Biochemist: How does a small helical protein grip a surface where greasy leucine and alanine side chains lie among long, charged arginines? The target is a RelE/ParE family toxin from a Rhizobium, and the minibinder has 81 residues.

Target: MKVVLTLKAASDLRAINDYISLTDPNAALSIVRRLRASMRALGDMPERFSVLPGYEETGLRRRVEGNHLIIYEISLGRVYIVHVVHGASDLEALLRGRGREQPSDGG

Starting binder: MKMSKKDMKKINKLIKKIEKVAEKYKDVPLTEEKRKFLDLLLDFKKIFEKALKSKDITPFILNSMALAKDLIKDFEELIKQ

Backbone model:
Amino acid sequence: MKVVLTLKAASDLRAINDYISLTDPNAALSIVRRLRASMRALGDMPERFSVLPGYEETGLRRRVEGNHLIIYEISLGRVYIVHVVHGASDLEALLRGRGREQPSDGG
Amino acid sequence: MKMSKKDMKKINKLIKKIEKVAEKYKDVPLTEEKRKFLDLLLDFKKIFEKALKSKDITPFILNSMALAKDLIKDFEELIKQ
């Protein structure tokens, strides 16, 4: 299954590269490489990782890679990488806009 | 670290790929999201042009080259939809 980065995920990766290259440049190569490999590997059996807890109605899934979470969804025969975030990130704040666009408040 | 001639060729090749993508879609109506994605690719072009001037090859530049290569493919996949 093809794996495609959304704009938001591409921007996240750019920001991660900027930050780690500045703070720990020797680690930056391996960290970014591992993230890219973990995202591309989702093209194989993408259902093997759990739905995102608290966001089950969205269809969003997560994969842990080191200190990061890869947030993705499966749609139209493809894997879309939606976000790449640090594991301590406030997921509710990051994903609130997606949930707010749904017409139903039915929990 | 000093950029090798091999690294310069790779960077120039990536710059040219980004330029070709931008030219291909310059007159195509794009959604705001797709437009912003193209702008992200053009930001990588600026990063690479700066690296060619300084002739420094850093972990930042190496990762940026790998990311840009992936994102060019992802942009073209998103456009097909």
């Amino acid at each position: 299954m093809k794996v495609v980065l959304t704009l938001k995920a591409a921007s996240d990766l750019r920001a991660i590269n900027d930050y780690i290259s500045l703070t720990d440049p020797n680690a930056a190569l391996s960290i970014v490489r591992r993230l890219r490999a973990s995202m591309r590997a989702l093209g194989d059996m993408p259902e093997r990782f759990s739905v995102l807890p608290g966001y089950e109605e969205t269809g969003l899934r997560r994969r842990v890679e080191g200190n990061h979470l890869i947030i993705y969804e499966i749609s139209l025969g493809r894997v879309y990488i939606v976000h790449v975030v640090h594991g301590a990130s406030d997921l509710e704040a990051l994903l609130r806009g997606r949930g707010r666009e749904q017409p139903s408040d039915g929990g | 670290m000093k950029m090798s001639k091999k690294d310069m060729k790779k960077i120039n090749k990536l710059i040219k790929k980004i330029e070709k993508v931008a030219e291909k879609y310059k007159d195509v109506p794009l959604t705001e999201e797709k437009r912003k994605f193209l702008d992200l690719l053009l930001d990588f072009k600026k990063i690479f042009e700066k690296a060619l001037k300084s002739k420094d090859i850093t972990p930042f530049i190496l990762n940026s080259m790998a990311l840009a290569k992936d994102l060019i493919k992802d942009f073209e996949e998103l456009i097909k939809q």

Structural biologist: It has to cover the nonpolar patches while leaving the charges a partner or access to water. Every structure and binding effect here is a computational prediction, with no laboratory measurement behind it.

Biochemist: In the binder's third helix, A66 grazes target R36, and terminal Q81 hydrogen-bonds to target Y80. Does A66E/Q81N reduce predicted affinity?

Structural biologist: No, it raises it. E66 forms a salt bridge with target R33, and N81 hydrogen-bonds to target R78. Either could help, and both enter the parent sequence, the best design so far.

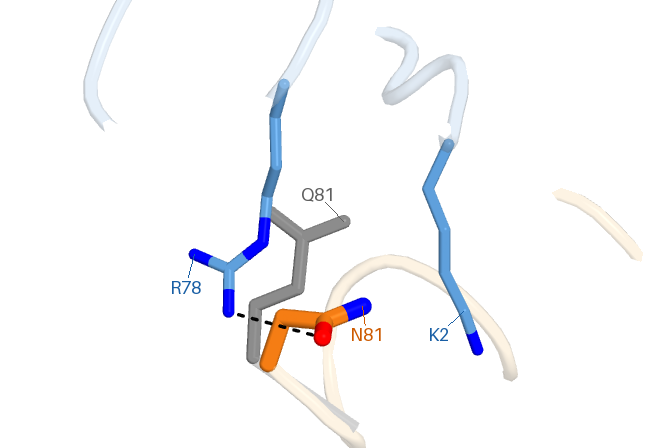
Q81N near target K2 and R78, with the old binder overlaid on the new pose, the old side chain gray, the new orange and target residues blue. Dashes in these pictures mark polar contacts in a single prediction; the discussion ignores those that don't recur across predictions.

Biochemist: Binder P59 rests on target P25, and L67 on target L13, R14 and N17. Is P59W/L67N expected to bind less well than the parent sequence?

Structural biologist: Yes, far less well, and no reliable pose emerges. Asparagine may be too polar for the leucine's niche, or tryptophan too bulky for the proline's.

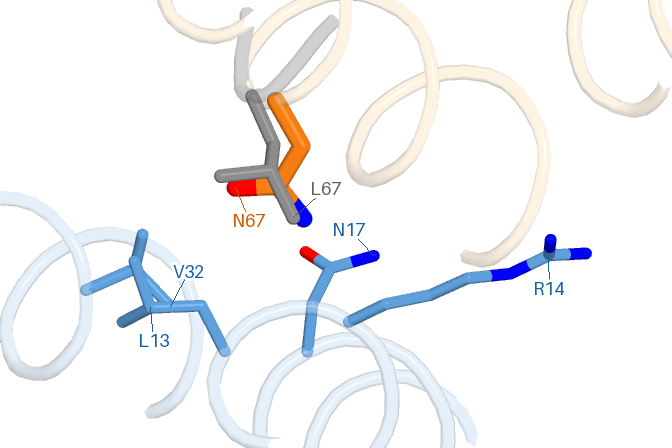
L67N overlaid on the earlier pose, with target L13, R14, N17 and V32.

Biochemist: F37, in the binder's second helix, covers target L7 and A10. Is F37A predicted to be better, worse or the same?

Structural biologist: Far worse. Alanine still reaches L7 but loses A10, suggesting that the ring fills an important nonpolar space.

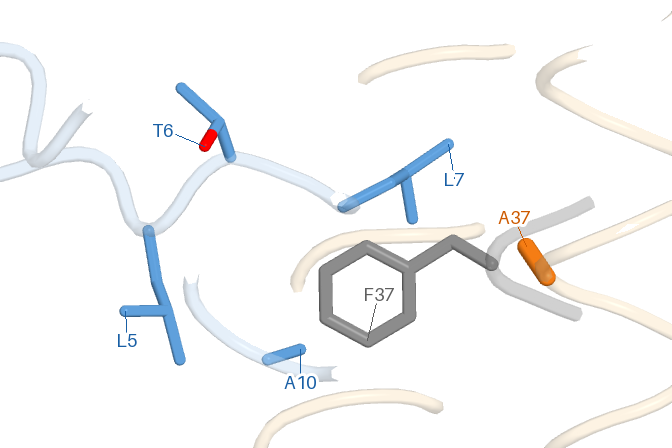
F37A beside target L5, T6, L7 and A10.

Biochemist: Binder K36 lies against target L7, and E77 pairs with target K2. Does K36N/E77L improve complementarity in the model?

Structural biologist: No, predicted binding worsens sharply. N36 keeps L7, and L77 touches target K2 and V4, but the salt bridge is gone, as is binder E66's with R33. Lost charge pairing may contribute, though either substitution could be responsible.

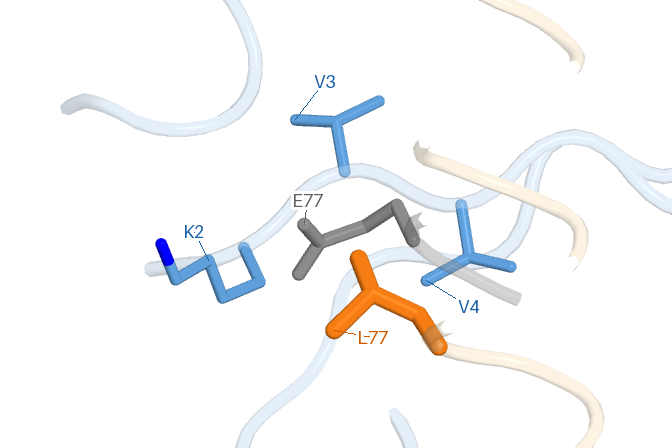
E77L beside target K2, V3 and V4.

Biochemist: Binder F44, in the second helix, leans on target R14. Tell me what F44D does to computed affinity.

Structural biologist: It leaves it about unchanged. Aspartate forms a salt bridge with R14, perhaps making up for the lost ring. The parent sequence keeps F44.

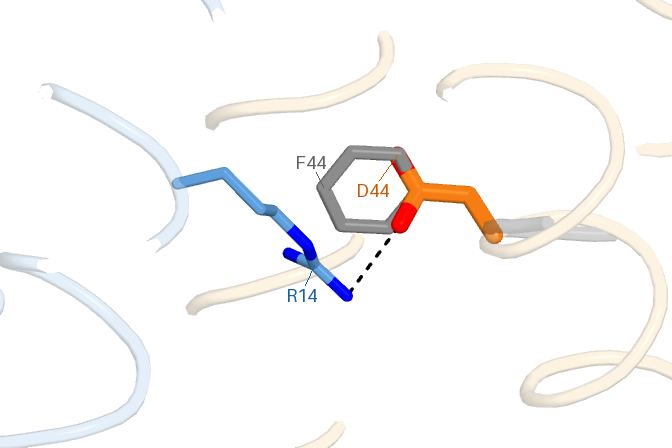
F44D beside target R14.

Biochemist: With K36 on target L7 and F44 on target R14, predict the consequence of K36D/F44M for engagement.

Structural biologist: Probably little change, so neither is kept. Both replacements touch the same partners, suggesting that neither the lysine's positive charge nor the ring is essential.

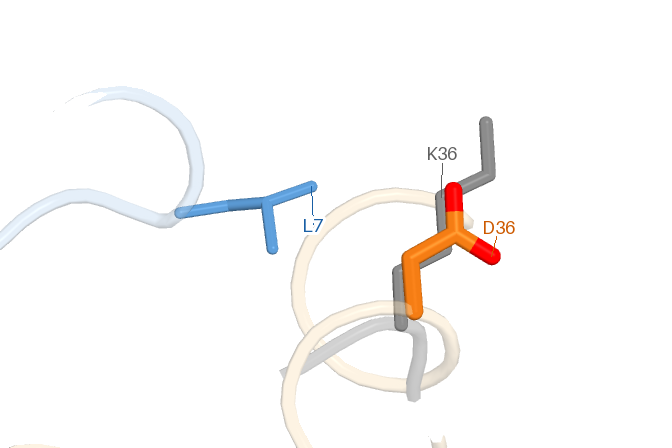
K36D beside target L7.

Biochemist: F37 covers target L7 and A10, while L67 meets target L13, R14 and N17. Does F37K/L67I reduce predicted affinity?

Structural biologist: Yes, greatly, and the model finds no convincing placement. Lysine would bring charge onto a nonpolar patch, and isoleucine branches closer to the backbone than leucine. Either might spoil the fit.

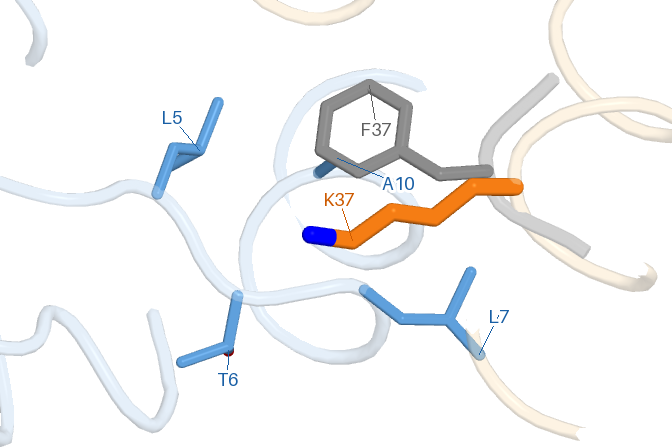
F37K with target L5, T6, L7 and A10.

Biochemist: Binder L71, in the third helix, touches target A10. Is L71Y expected to bind less well?

Structural biologist: Yes, much less well. Tyrosine adds contact with target L5 and a hydrogen bond to the A10 backbone, but binder F60 and S64 lose their holds on target S21 and N17. The larger ring may displace the helix.

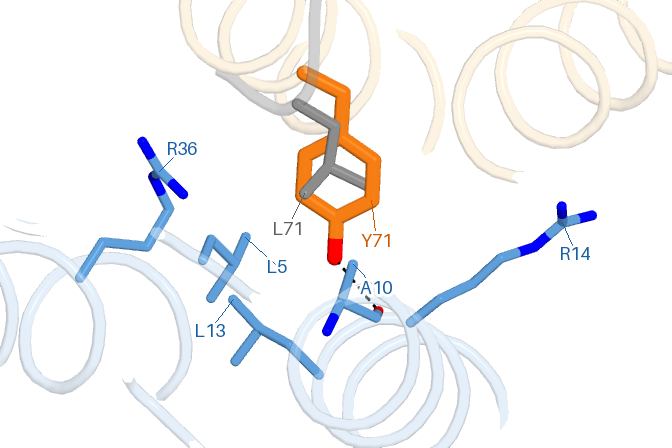
L71Y among target L5, A10, L13, R14 and R36.

Biochemist: Back to K36, against target L7. Is K36M predicted to be better, worse or the same?

Structural biologist: Far worse. Methionine still touches L7, so that contact doesn't explain it. Elsewhere, binder E33 loses its hydrogen bond to the L7 backbone, and N63 trades target S21 and P25 for N17, hinting at a shifted pose.

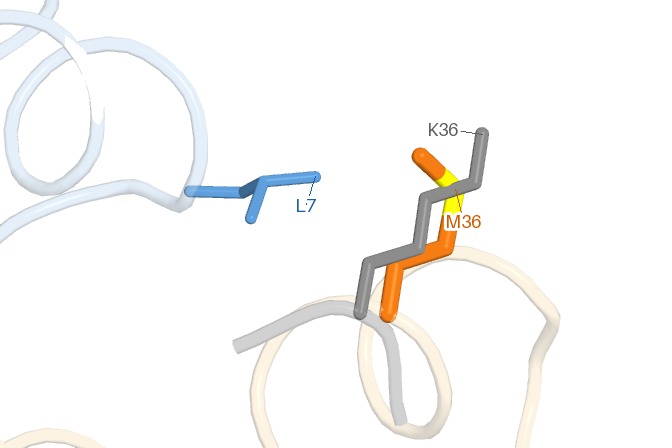
K36M beside target L7.

Biochemist: Binder D70, in the third helix, forms a salt bridge with target R36. Does D70G improve modelled complementarity?

Structural biologist: Yes, predicted binding improves, and G70 joins the parent sequence. Its backbone now hydrogen-bonds to R36. Removing the side chain may let the arginine settle against the helix.

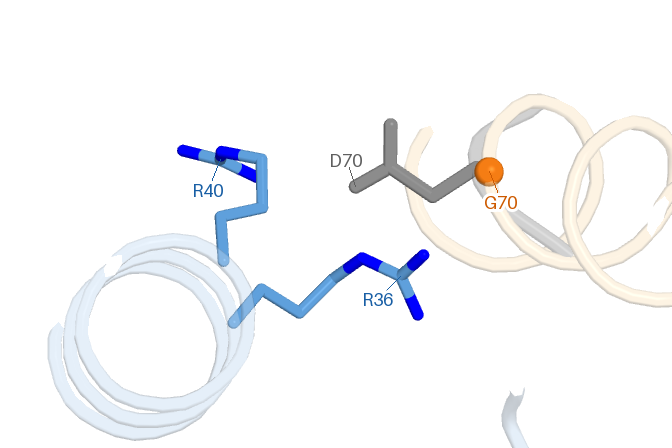
D70G near target R36 and R40.

Biochemist: F44 touches target R14, and L71 target A10. Tell me what F44E/L71W does to computed affinity.

Structural biologist: It lowers it greatly. E44 pairs with R14 and W71 touches A10 and R14, while binder L40 loses both. Since aspartate was tolerated at 44 and tyrosine fared badly at 71, I suspect crowding by tryptophan.

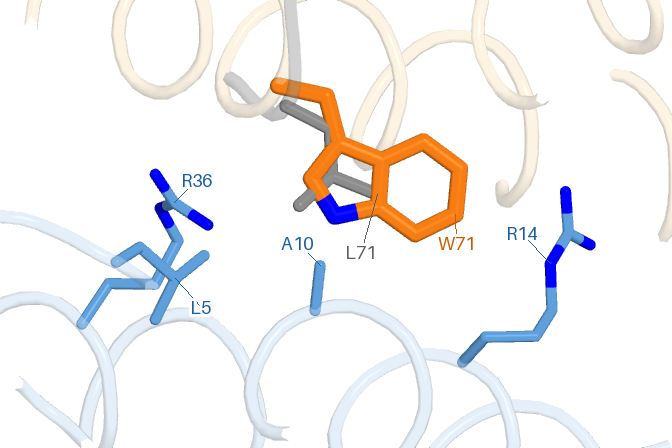
L71W among target L5, A10, R14 and R36.

Biochemist: F37 now spans target T6, L7 and A10, and binder L78 rests on target V4. Predict the consequence of F37L/L78I.

Structural biologist: Probably far weaker engagement, with no dependable pose. Both substitutions stay hydrophobic, so shape seems to matter, though I can't say at which position.

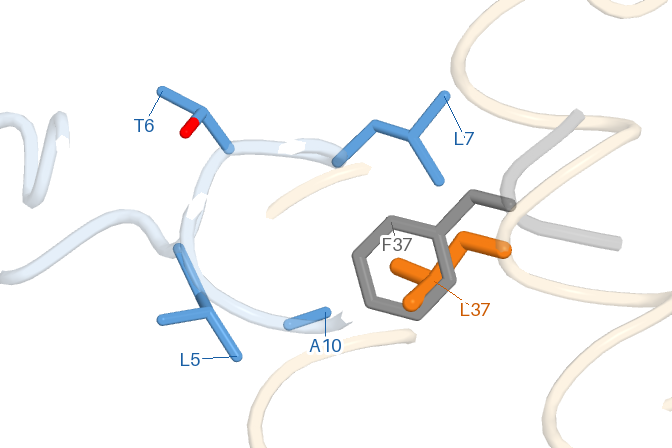
F37L with target L5, T6, L7 and A10.

Biochemist: E33 touches target L7 and hydrogen-bonds to its backbone. N63 hydrogen-bonds to target S21 and the P25 backbone, and touches L29. Does E33A/N63Q reduce predicted affinity?

Structural biologist: Yes, greatly. Q63 keeps those contacts and adds target A28, whereas A33 touches L7 without the hydrogen bond. Binder D43 also loses its salt bridge to target R14. The missing bonds or glutamine's extra length could be the cause.

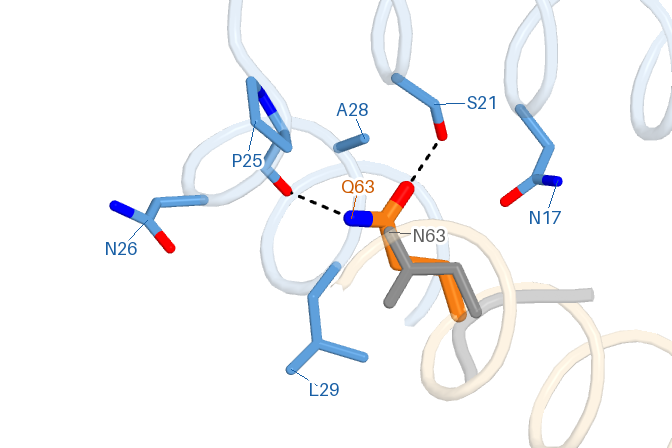
N63Q among target N17, S21, P25, N26, A28 and L29.

Biochemist: F37 and L71 both meet target A10, and F37 also covers T6 and L7. Is F37Q/L71T expected to bind less well?

Structural biologist: Yes, far less well, and its position is uncertain. Smaller, more polar side chains probably cover this patch poorly.

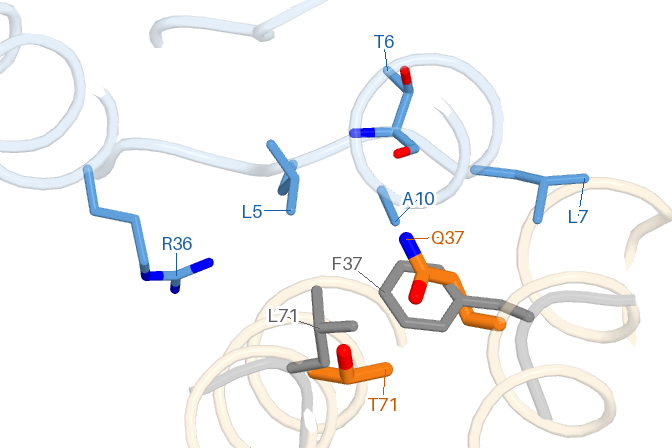
F37Q/L71T overlaid on the earlier pose, with target L5, T6, L7, A10 and R36.

Biochemist: Binder S64 brushes target N17 and D18, and L67 sits on target L13, R14 and N17. Is S64D/L67F predicted to be better, worse or the same?

Structural biologist: Far worse. F67 keeps those partners and reaches target V32, but D64 lies close to the negative D18. Repulsion is plausible, as is excess bulk at 67.

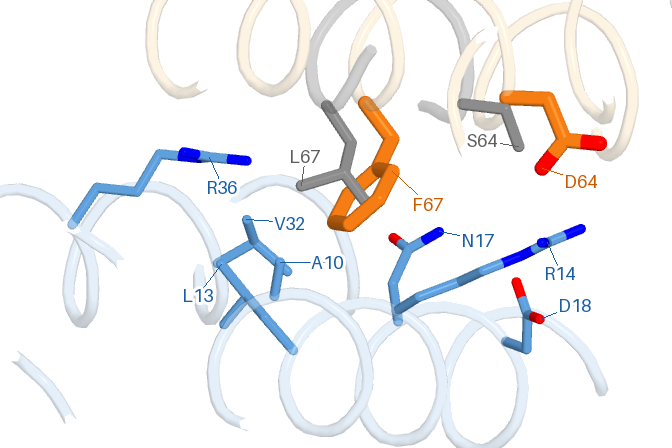
S64D/L67F among target A10, L13, R14, N17, D18, V32 and R36.

Biochemist: E33 holds the target's L7 backbone, and L67 has those same neighbors. Does E33I/L67A improve modelled complementarity?

Structural biologist: No, predicted binding worsens sharply, without a trustworthy pose. Isoleucine's side chain cannot hydrogen-bond, and alanine would probably leave a gap, so both are suspects.

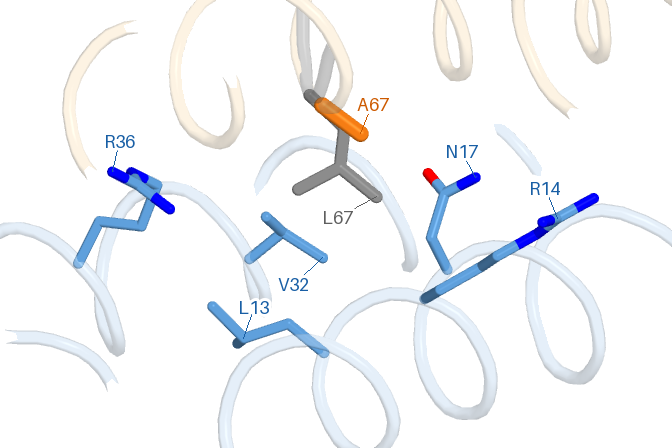
L67A overlaid on the earlier pose, with target L13, R14, N17, V32 and R36.

Biochemist: Binder M1 has no lasting target contact, and F60, in the third helix, touches target D18. Tell me what M1G/F60L does to computed affinity.

Structural biologist: It raises it, and both enter the parent sequence. L60 touches target D18 and S21, and binder S64 regains its hydrogen bond to N17. G1 also lacks a lasting contact, so a better fit by leucine is the likelier explanation, though untested alone.

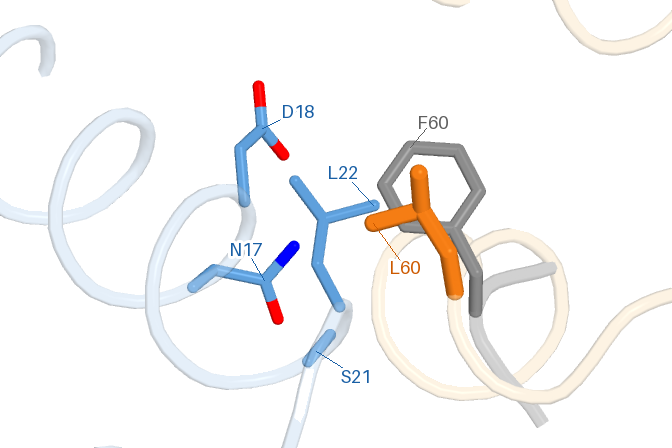
F60L beside target N17, D18, S21 and L22.

Biochemist: P59 rests on target P25, while binder I79 has no stable contact. Predict the consequence of P59G/I79V.

Structural biologist: Probably about the same engagement, and neither is kept. G59 only grazes P25, V79 stays clear of the target, and G70 loses its bond to R36. Those contacts may be dispensable.

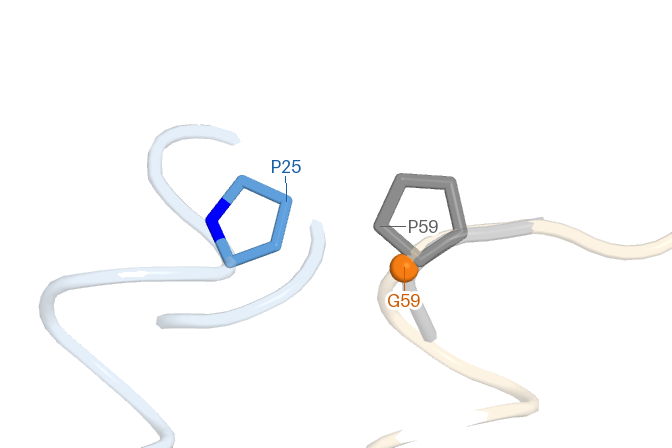
P59G beside target P25.

Biochemist: K36 touches target L7, and E66 pairs with target R33. Does K36E/E66D reduce predicted affinity?

Structural biologist: No, it leaves it roughly as is, so the parent sequence stands. E36 keeps L7, and D66 retains the salt bridge while touching target L29. Either acid apparently reaches R33.

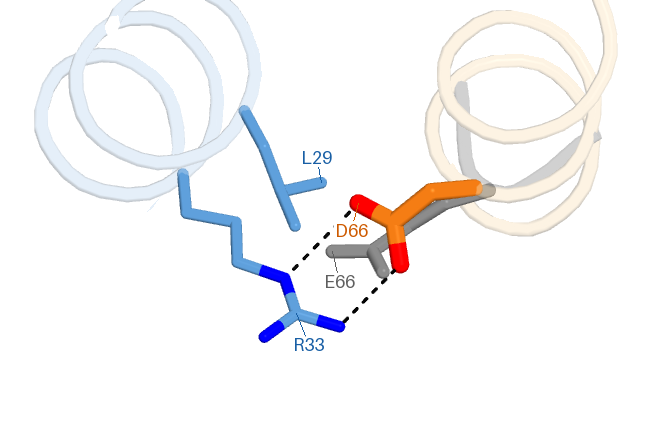
E66D beside target L29 and R33.

Biochemist: Which design comes out best overall?

Structural biologist: The one carrying M1G/F60L/A66E/D70G/Q81N. It is predicted to bind far better than the starting binder, with a confidently modelled interface.

Final binder: GKMSKKDMKKINKLIKKIEKVAEKYKDVPLTEEKRKFLDLLLDFKKIFEKALKSKDITPLILNSMELAKGLIKDFEELIKN

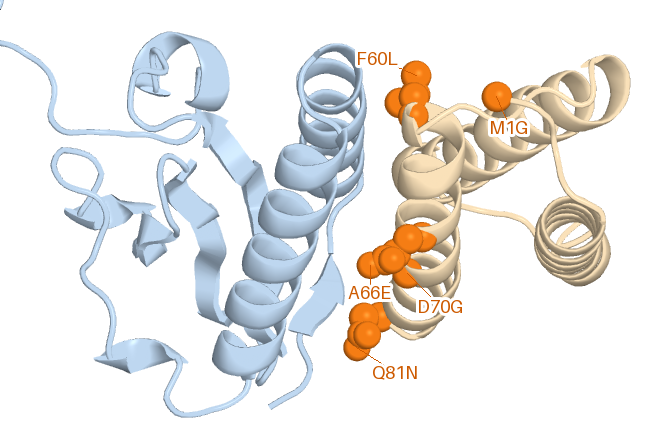
The final complex, with the target pale blue, the binder pale orange and side chains that differ from the start as orange spheres.

Biochemist: What does this target want from a binder?

Structural biologist: The predictions favor a closely fitted hydrophobic center: phenylalanine at binder position 37 over target T6, L7 and A10, leucine at 71 on A10, and leucine at 67 against L13, R14 and N17. The case for 67 rests on paired substitutions.

Around that center, they favor glycine at 70 beside target R36 and, with less certainty, leucine at 60, an acid at 66 facing R33, and asparagine at 81 by R78. Binder E33 and N63 supply hydrogen bonds that seem worth keeping. Position 44 accepts several chemistries, and 36 appears to tolerate either charge.

The predictions argue against shrinking F37, putting aromatics at 71, using methionine at 36 and, tentatively, placing an acid at 64 near target D18. An added contact is no guarantee of better predicted binding when it disturbs the surrounding fit.